User: The target is the DUF2087 domain-containing protein from Rhodococcus.

Target sequence: MAVTITAQPRSPIAWAALLFDSRLPADVKVVGAFLAERADDELVSTPGIAAIQAATELKEWRVIRALHDLQLAGYVVKLASAKPFQTDSHDAYRLEAPSR

Starting minibinder: GRALLRYYRLAFRNATRDIRRLYREFPELADLFGDDLDGLIDEFSAAMAQAEADGADNPADHRRIERIILRGFRLFIRVAIQARKREEAEEAAQ

Predicted complex (target, then binder):
Amino acid sequence: MAVTITAQPRSPIAWAALLFDSRLPADVKVVGAFLAERADDELVSTPGIAAIQAATELKEWRVIRALHDLQLAGYVVKLASAKPFQTDSHDAYRLEAPSR
Amino acid sequence: GRALLRYYRLAFRNATRDIRRLYREFPELADLFGDDLDGLIDEFSAAMAQAEADGADNPADHRRIERIILRGFRLFIRVAIQARKREEAEEAAQ
């Protein structure tokens, strides 16, 4: 049964409910679940590729592909890129409800 | 509020559905993880019932439910990892 979910999620859990209702592959959903776990009160997640790999046991290219797929499907927006040559700088993603 | 309880149910139901879908693909995973899943389902049901009895506005109830849902996401990740390893092993054998 469809549950009415607003256009912008109110929490990482509400966002995850949208993601898990999708037909995206399991690899994409596991990366998304980790992003939700690490999201702050602003719905921003900056976990870094290595942390995602450790939590999901996906190879780096699969993590990058999953993040790209989440972005194309409208579940995340990349807010900031990691600063070059700064080892603890990571891309920042905001969790969003896809349009439609 | 009660709107969040609906989201909690949806999130947890969809995660358990996706876990069970992986069990159908690789039935031995149900043996490995089924007790963990059953325990989470029991905890979730109890926490939701308590939140409803408390009027759906108690922040401690909401934090408890959210922690259970996050443990469900962690379980899904663990099951998905094992399913992927079995799928890759099958592909390598062909």
């Amino acid at each position: 049964m469809a549950v009415t979910i607003t256009a912008q999620p109110r929490s990482p859990i509400a966002w995850a409910a949208l993601l898990f209702d999708s037909r995206l592959p399991a690899d994409v959903k596991v990366v998304g679940a980790f992003l939700a776990e690490r999201a702050d009160d602003e719905l921003v997640s900056t976990p870094g590729i290595a942390a995602i790999q450790a939590a999901t046991e996906l190879k780096e290219w699969r993590v990058i592909r999953a993040l790209h797929d989440l972005q194309l499907a409208g579940y995340v927006v990349k807010l900031a890129s990691a600063k070059p040559f700064q080892t603890d700088s990571h891309d920042a993603y905001r969790l969003e409800a896809p349009s439609r | 509020g009660r709107a969040l309880l609906r989201y909690y149910r949806l999130a947890f139901r969809n995660a358990t559905r996706d876990i069970r879908r992986l069990y159908r693909e690789f039935p031995e995973l149900a043996d490995l993880f089924g007790d963990d899943l059953d325990g989470l389902i029991d905890e979730f049901s109890a926490a939701m019932a308590q939140a409803e009895a408390d009027g759906a506005d108690n922040p401690a109830d909401h934090r408890r439910i959210e922690r259970i849902i996050l443990r469900g996401f962690r379980l899904f990740i663990r099951v998905a990892i094992q399913a992927r390893k079995r799928e890759e092993a099958e592909e390598a054998a062909q």

All structures and effects on binding discussed here are computed predictions, not laboratory measurements.

The first design swaps Leu32Glu in the binder's second helix, where the leucine has no lasting contact with the target. What happens?

Expert: The swap is predicted to be neutral, so the starting design remains the incumbent, the best so far. Glu32 also stays clear of the target. Elsewhere, binder Asn14 gains a hydrogen bond to the backbone of target Ala17, and binder Arg17 a salt bridge to target Asp21, without evident benefit.

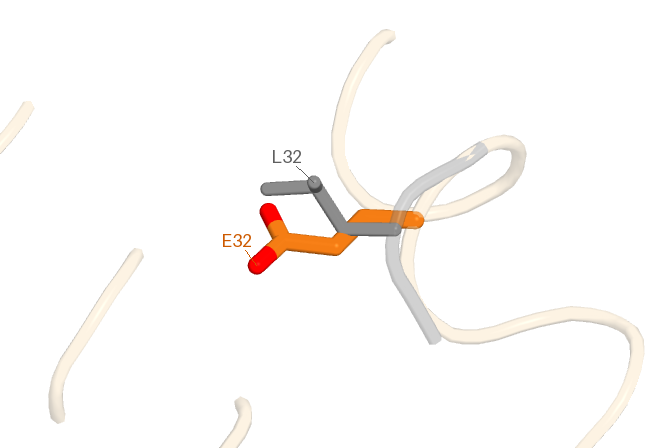
Leu32Glu, with the old side chain gray and the new one orange; target residues, otherwise blue, are too distant to appear. The close-ups each come from a single predicted structure, whose polar contacts are dashed; the text goes by what most predictions agree on, which may be fewer bonds.

User: What about Leu10Phe in the first helix? This leucine also lacks a steady target partner.

Expert: Predicted binding is about the same, and the incumbent stays. Phe10 rests against target Ala17 and Asp21, but touching more surface apparently adds little here.

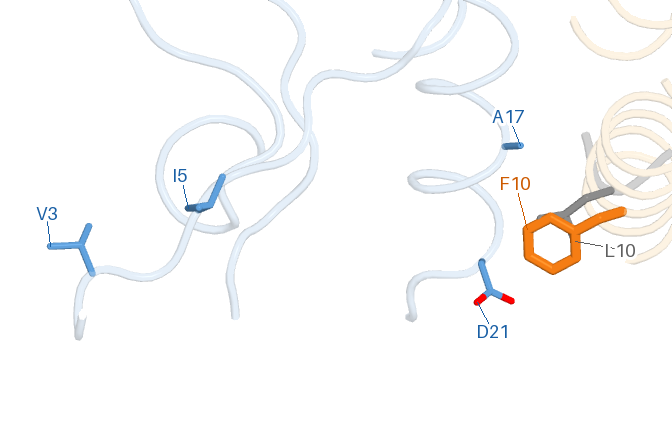
Leu10Phe beside target Val3, Ile5, Ala17 and Asp21.

User: Binder Ile77, in the third helix, lies against target Val30 and Ala33. How does Ile77Leu fare?

Expert: The predicted effect is negative, so Ile77 stays. This design cannot be placed reliably on the target, which leaves its contacts unknown. Isoleucine branches closer to the backbone than leucine, and that shape may fit this hydrophobic patch better.

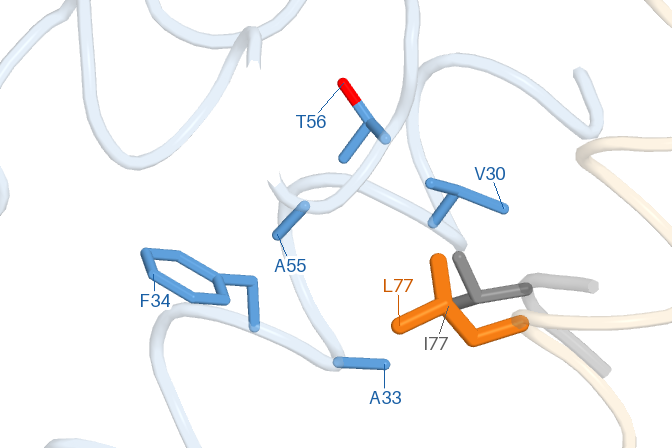
Ile77Leu with target Val30, Ala33, Phe34, Ala55 and Thr56.

User: On the same helix, Leu70 touches target Ile13. What does Leu70Phe do?

Expert: Predicted binding is much stronger, and this design becomes the incumbent. Phe70 keeps the Ile13 contact and extends to target Ala36 and Glu37, although binder Arg74 loses its packing against Glu37. The larger, flat ring probably fills space that leucine leaves open.

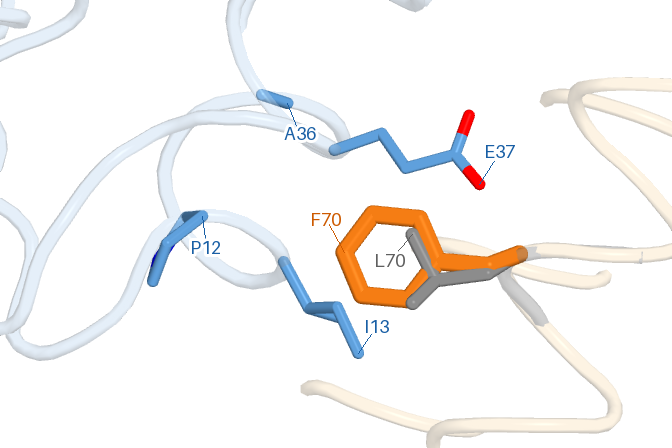
Leu70Phe among target Pro12, Ile13, Ala36 and Glu37.

User: Its binder neighbor Ile69 also meets target Ile13. And Ile69Val?

Expert: The predicted effect is neutral, and the incumbent keeps Ile69. Valine still reaches Ile13, suggesting that isoleucine's extra carbon contributes little.

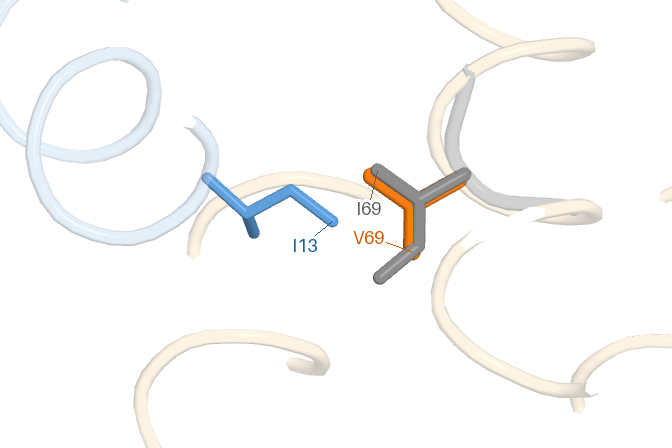
Ile69Val next to target Ile13.

User: In the first helix, binder Arg17 hydrogen-bonds to the backbone of target Phe20 and forms a salt bridge with target Asp21. What follows from Arg17Pro?

Expert: It is predicted to be strongly deleterious and is not kept. Pro17 makes neither interaction, and binder Leu10 loses a contact it has with target Ala17 in the incumbent. Binder Arg74 and Ile77 gain packing against target Glu37 and Ala33, respectively, without compensating. Proline lacks a backbone amide hydrogen, so it probably disturbs the helix as well.

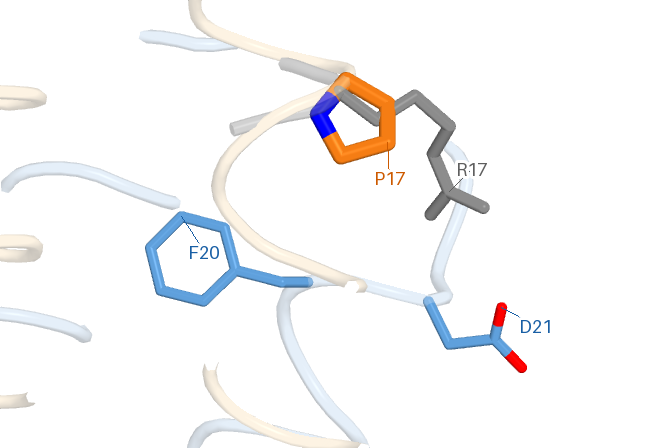
Arg17Pro near target Phe20 and Asp21.

User: Binder Leu4, early in that helix, has no consistent target contact. How does Leu4Met compare?

Expert: The predicted effect is positive, making a new incumbent with both Met4 and Phe70. Met4 just grazes target Ser11. Its longer, flexible side chain may reach that loop more easily, though so faint a contact hardly explains the gain.

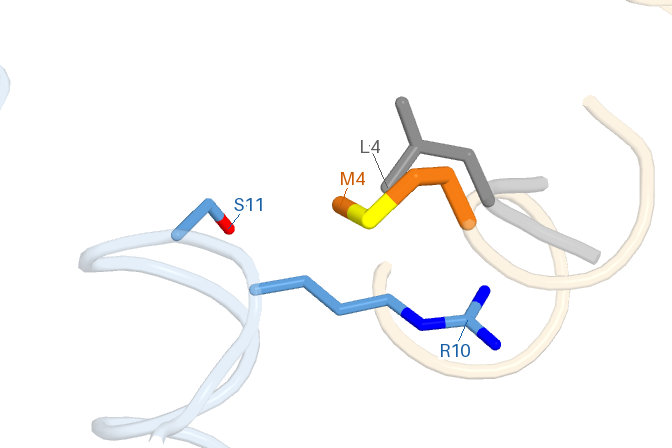
Leu4Met beside target Arg10 and Ser11.

User: Binder Glu66, in the third helix, leans on target Ile13. What about Glu66Tyr?

Expert: Predicted binding is weaker, so Glu66 stays. Tyrosine still contacts Ile13, while binder Asn14 gains a hydrogen bond to the backbone of target Ala17 and binder Arg17 a salt bridge to target Asp21. These contacts do not account for the decline.

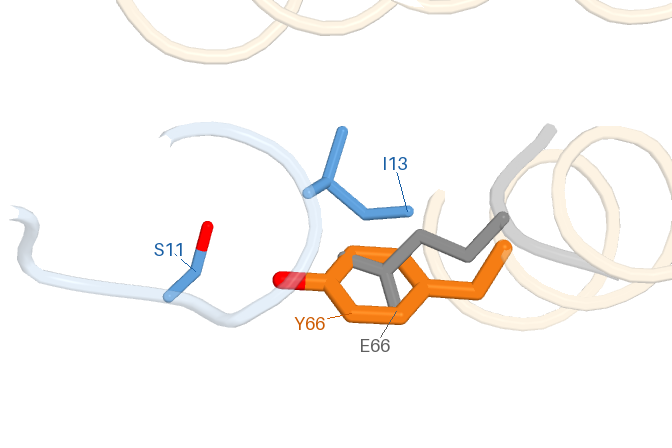
Glu66Tyr with target Ser11 and Ile13.

User: Tyr7 in the binder's first helix sits against target Ala14. What happens with Tyr7Phe?

Expert: The swap is predicted to be deleterious, and the incumbent stands. Phe7 preserves the Ala14 contact, so lost packing is no obvious cause. The missing hydroxyl may matter because it suits a partly water-exposed position.

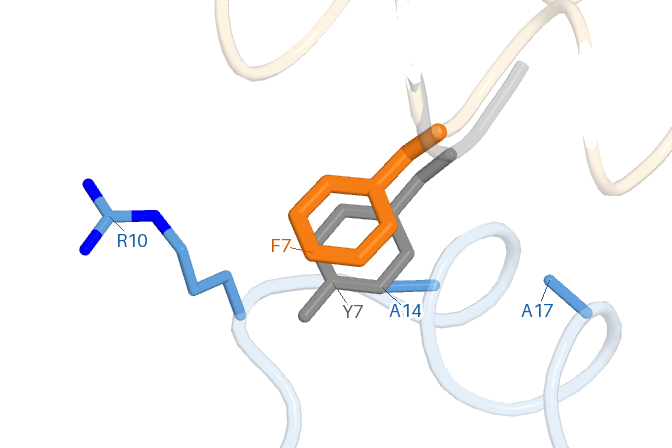
Tyr7Phe near target Arg10, Ala14 and Ala17.

User: Further along that helix, Asp18 forms a salt bridge with target Lys29. How does Asp18Ser do?

Expert: Its predicted effect is negative, and it is dropped. Ser18 only brushes target Phe20 and Lys29. Binder Ala15 also loses contact with Phe20, although binder Asn14 gains the hydrogen bond to the backbone of target Ala17. Serine is probably too short to engage the lysine well.

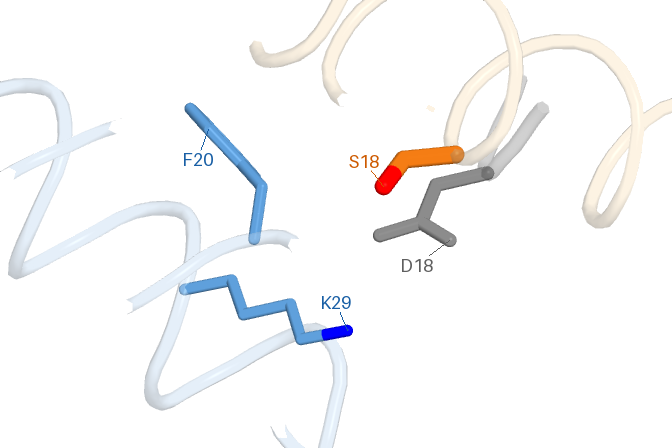
Asp18Ser beside target Phe20 and Lys29.

User: Binder Phe70, in the third helix, contacts target Ile13, Ala36 and Glu37. What does Phe70Asn do?

Expert: Predicted binding is far weaker, so Phe70 is retained. Asn70 makes only a glancing contact with Glu37. A small polar side chain presumably cannot cover the largely nonpolar surface under the ring.

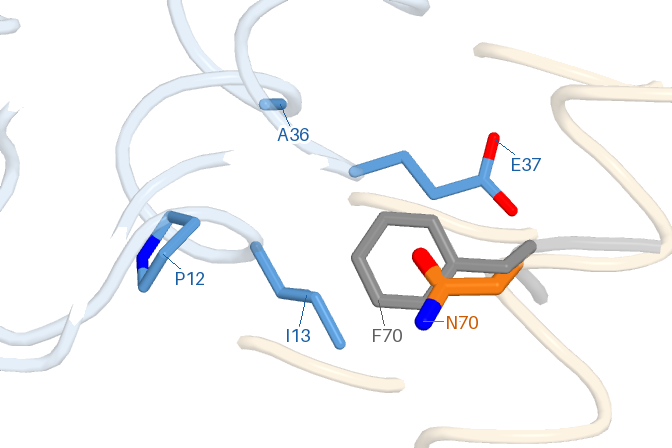
Phe70Asn among target Pro12, Ile13, Ala36 and Glu37.

User: One helical turn away, binder Arg74 has a salt bridge to target Glu37. And Arg74Lys?

Expert: The predicted effect is strongly negative, and Arg74 stays. Lys74 still pairs with Glu37, so the contacts leave the large drop unexplained. Arginine's broad guanidinium group may offer a reach and hydrogen-bonding geometry that lysine cannot match.

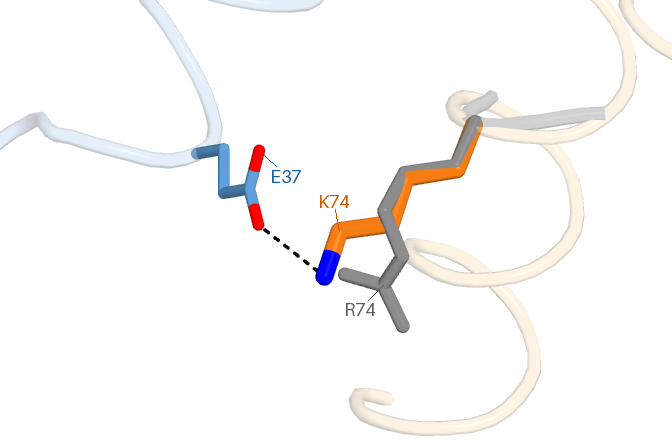
Arg74Lys next to target Glu37.

User: How about Phe70Lys, replacing the binder ring that meets target Ile13, Ala36 and Glu37?

Expert: That is predicted to be highly deleterious, leaving the incumbent in place. Lys70 merely skims Ile13 and Glu37 and forms no salt bridge. Binder Phe73 picks up contact with Ile13, but a slender, charged chain seems a poor replacement for the ring, even near a glutamate.

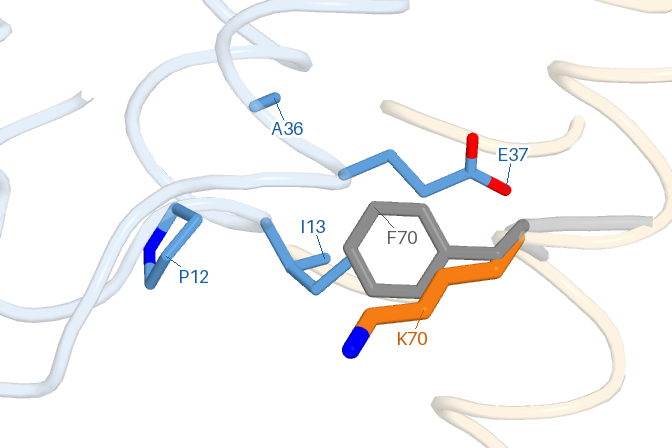
Phe70Lys with target Pro12, Ile13, Ala36 and Glu37.

User: Binder Ala83, later in the third helix, has no regular target contact. What comes of Ala83Asn?

Expert: Predicted binding is weaker, so alanine stays. Asn83 does not engage the target either. The cost may lie within the binder, since asparagine favors helices less than alanine does.

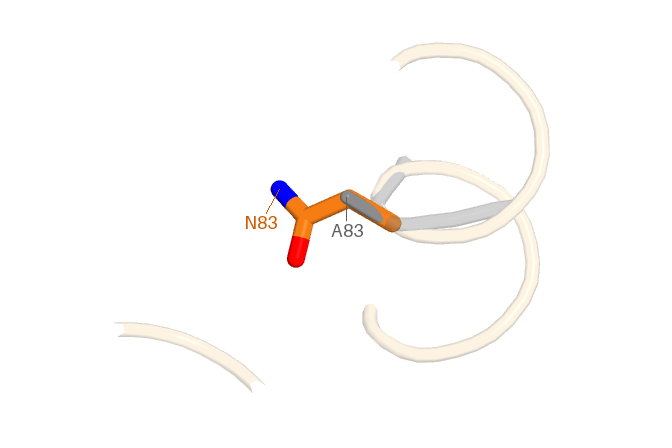
Ala83Asn, with no target residue near enough to draw.

User: Phe70Leu puts the starting residue back where the ring touches target Ile13, Ala36 and Glu37, now with binder Met4 present. What is the result?

Expert: The predicted effect is large and negative, and Phe70 remains. Leu70 reaches only Ile13. Together with the asparagine and lysine designs, this suggests that the site needs a broad side chain as well as a hydrophobic one.

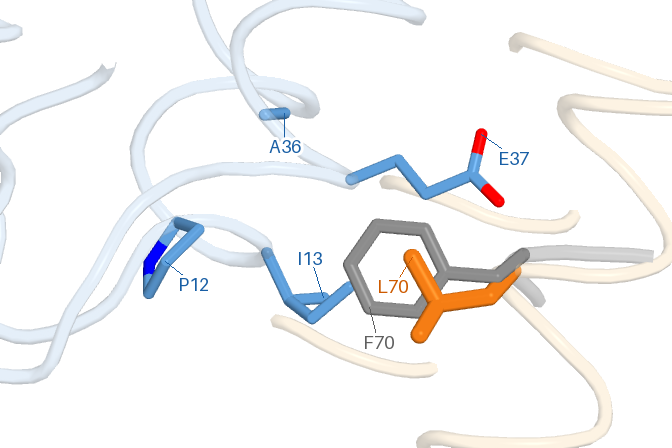
Phe70Leu among target Pro12, Ile13, Ala36 and Glu37.

User: What about Asp18Asn in the first helix, where the binder's aspartate pairs with target Lys29?

Expert: It is predicted to be beneficial, and this design becomes the incumbent. Asn18 trades the salt bridge for hydrogen bonds to Lys29 and the backbone of target Phe20. Binder Asn14 also bonds to the backbone of target Ala17, and binder Ile77 gains contact with target Ala33. Asparagine keeps the reach that serine lacks and, unlike aspartate, can donate as well as accept hydrogen bonds, which probably suits these partners.

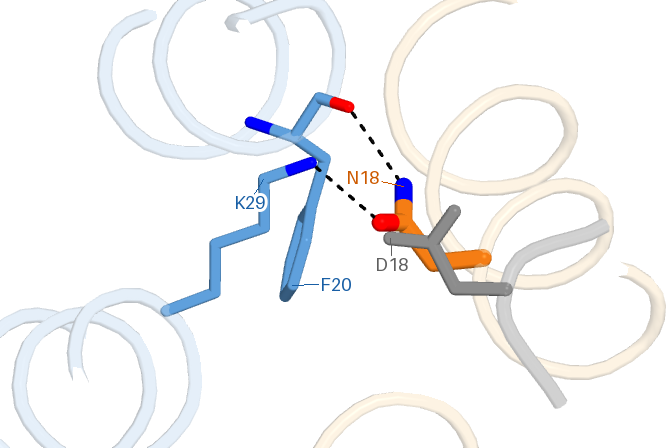
Asp18Asn beside target Phe20 and Lys29.

User: Which design is best overall?

Expert: The one carrying Leu4Met, Asp18Asn and Leu70Phe. Its predicted binding is much stronger than the starting design's, and its interface is modelled with confidence.

Final sequence: GRAMLRYYRLAFRNATRNIRRLYREFPELADLFGDDLDGLIDEFSAAMAQAEADGADNPADHRRIERIIFRGFRLFIRVAIQARKREEAEEAAQ

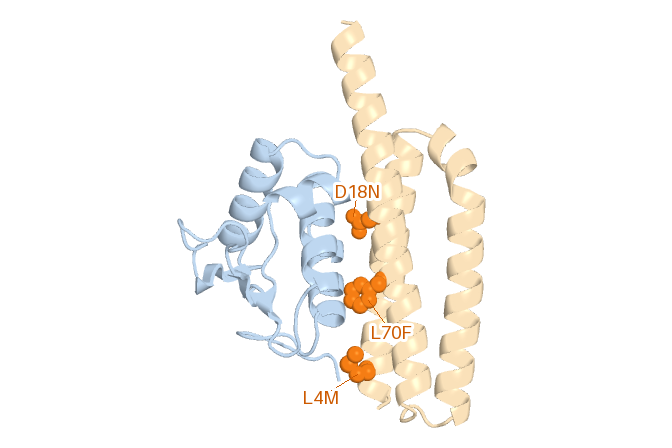
The whole final complex, with the target pale blue, the binder pale orange and side chains that differ from the start as orange spheres.

User: What does this target want from a binder?

Expert: The predictions favor a hydrophobic face with polar partners around it, presented by the binder's first and third helices. The clearest preference is for phenylalanine at binder position 70, spanning target Ile13, Ala36 and Glu37. Binder Ile77 is preferred to leucine against target Val30 and Ala33. Binder Phe73 and Phe76 cover the area around target Phe20, though no swap tests them.

Among the binder's polar positions, the predictions favor arginine at 74, facing target Glu37, and asparagine at 18, linking target Lys29 and the Phe20 backbone. Binder Arg84 and Lys85, also untested, form salt bridges with target Asp27 and Glu57, respectively. Early in the first helix, methionine at 4 and tyrosine at 7 are preferred, while binder positions 10, 32 and 69 tolerate the swaps tried.

The predictions argue against leucine, asparagine or lysine at 70, serine at 18, tyrosine at 66, and poor helix formers such as proline at 17 or asparagine at 83. They also caution against assuming that similar residues are interchangeable: Arg74Lys, Ile77Leu and Tyr7Phe all weaken predicted binding.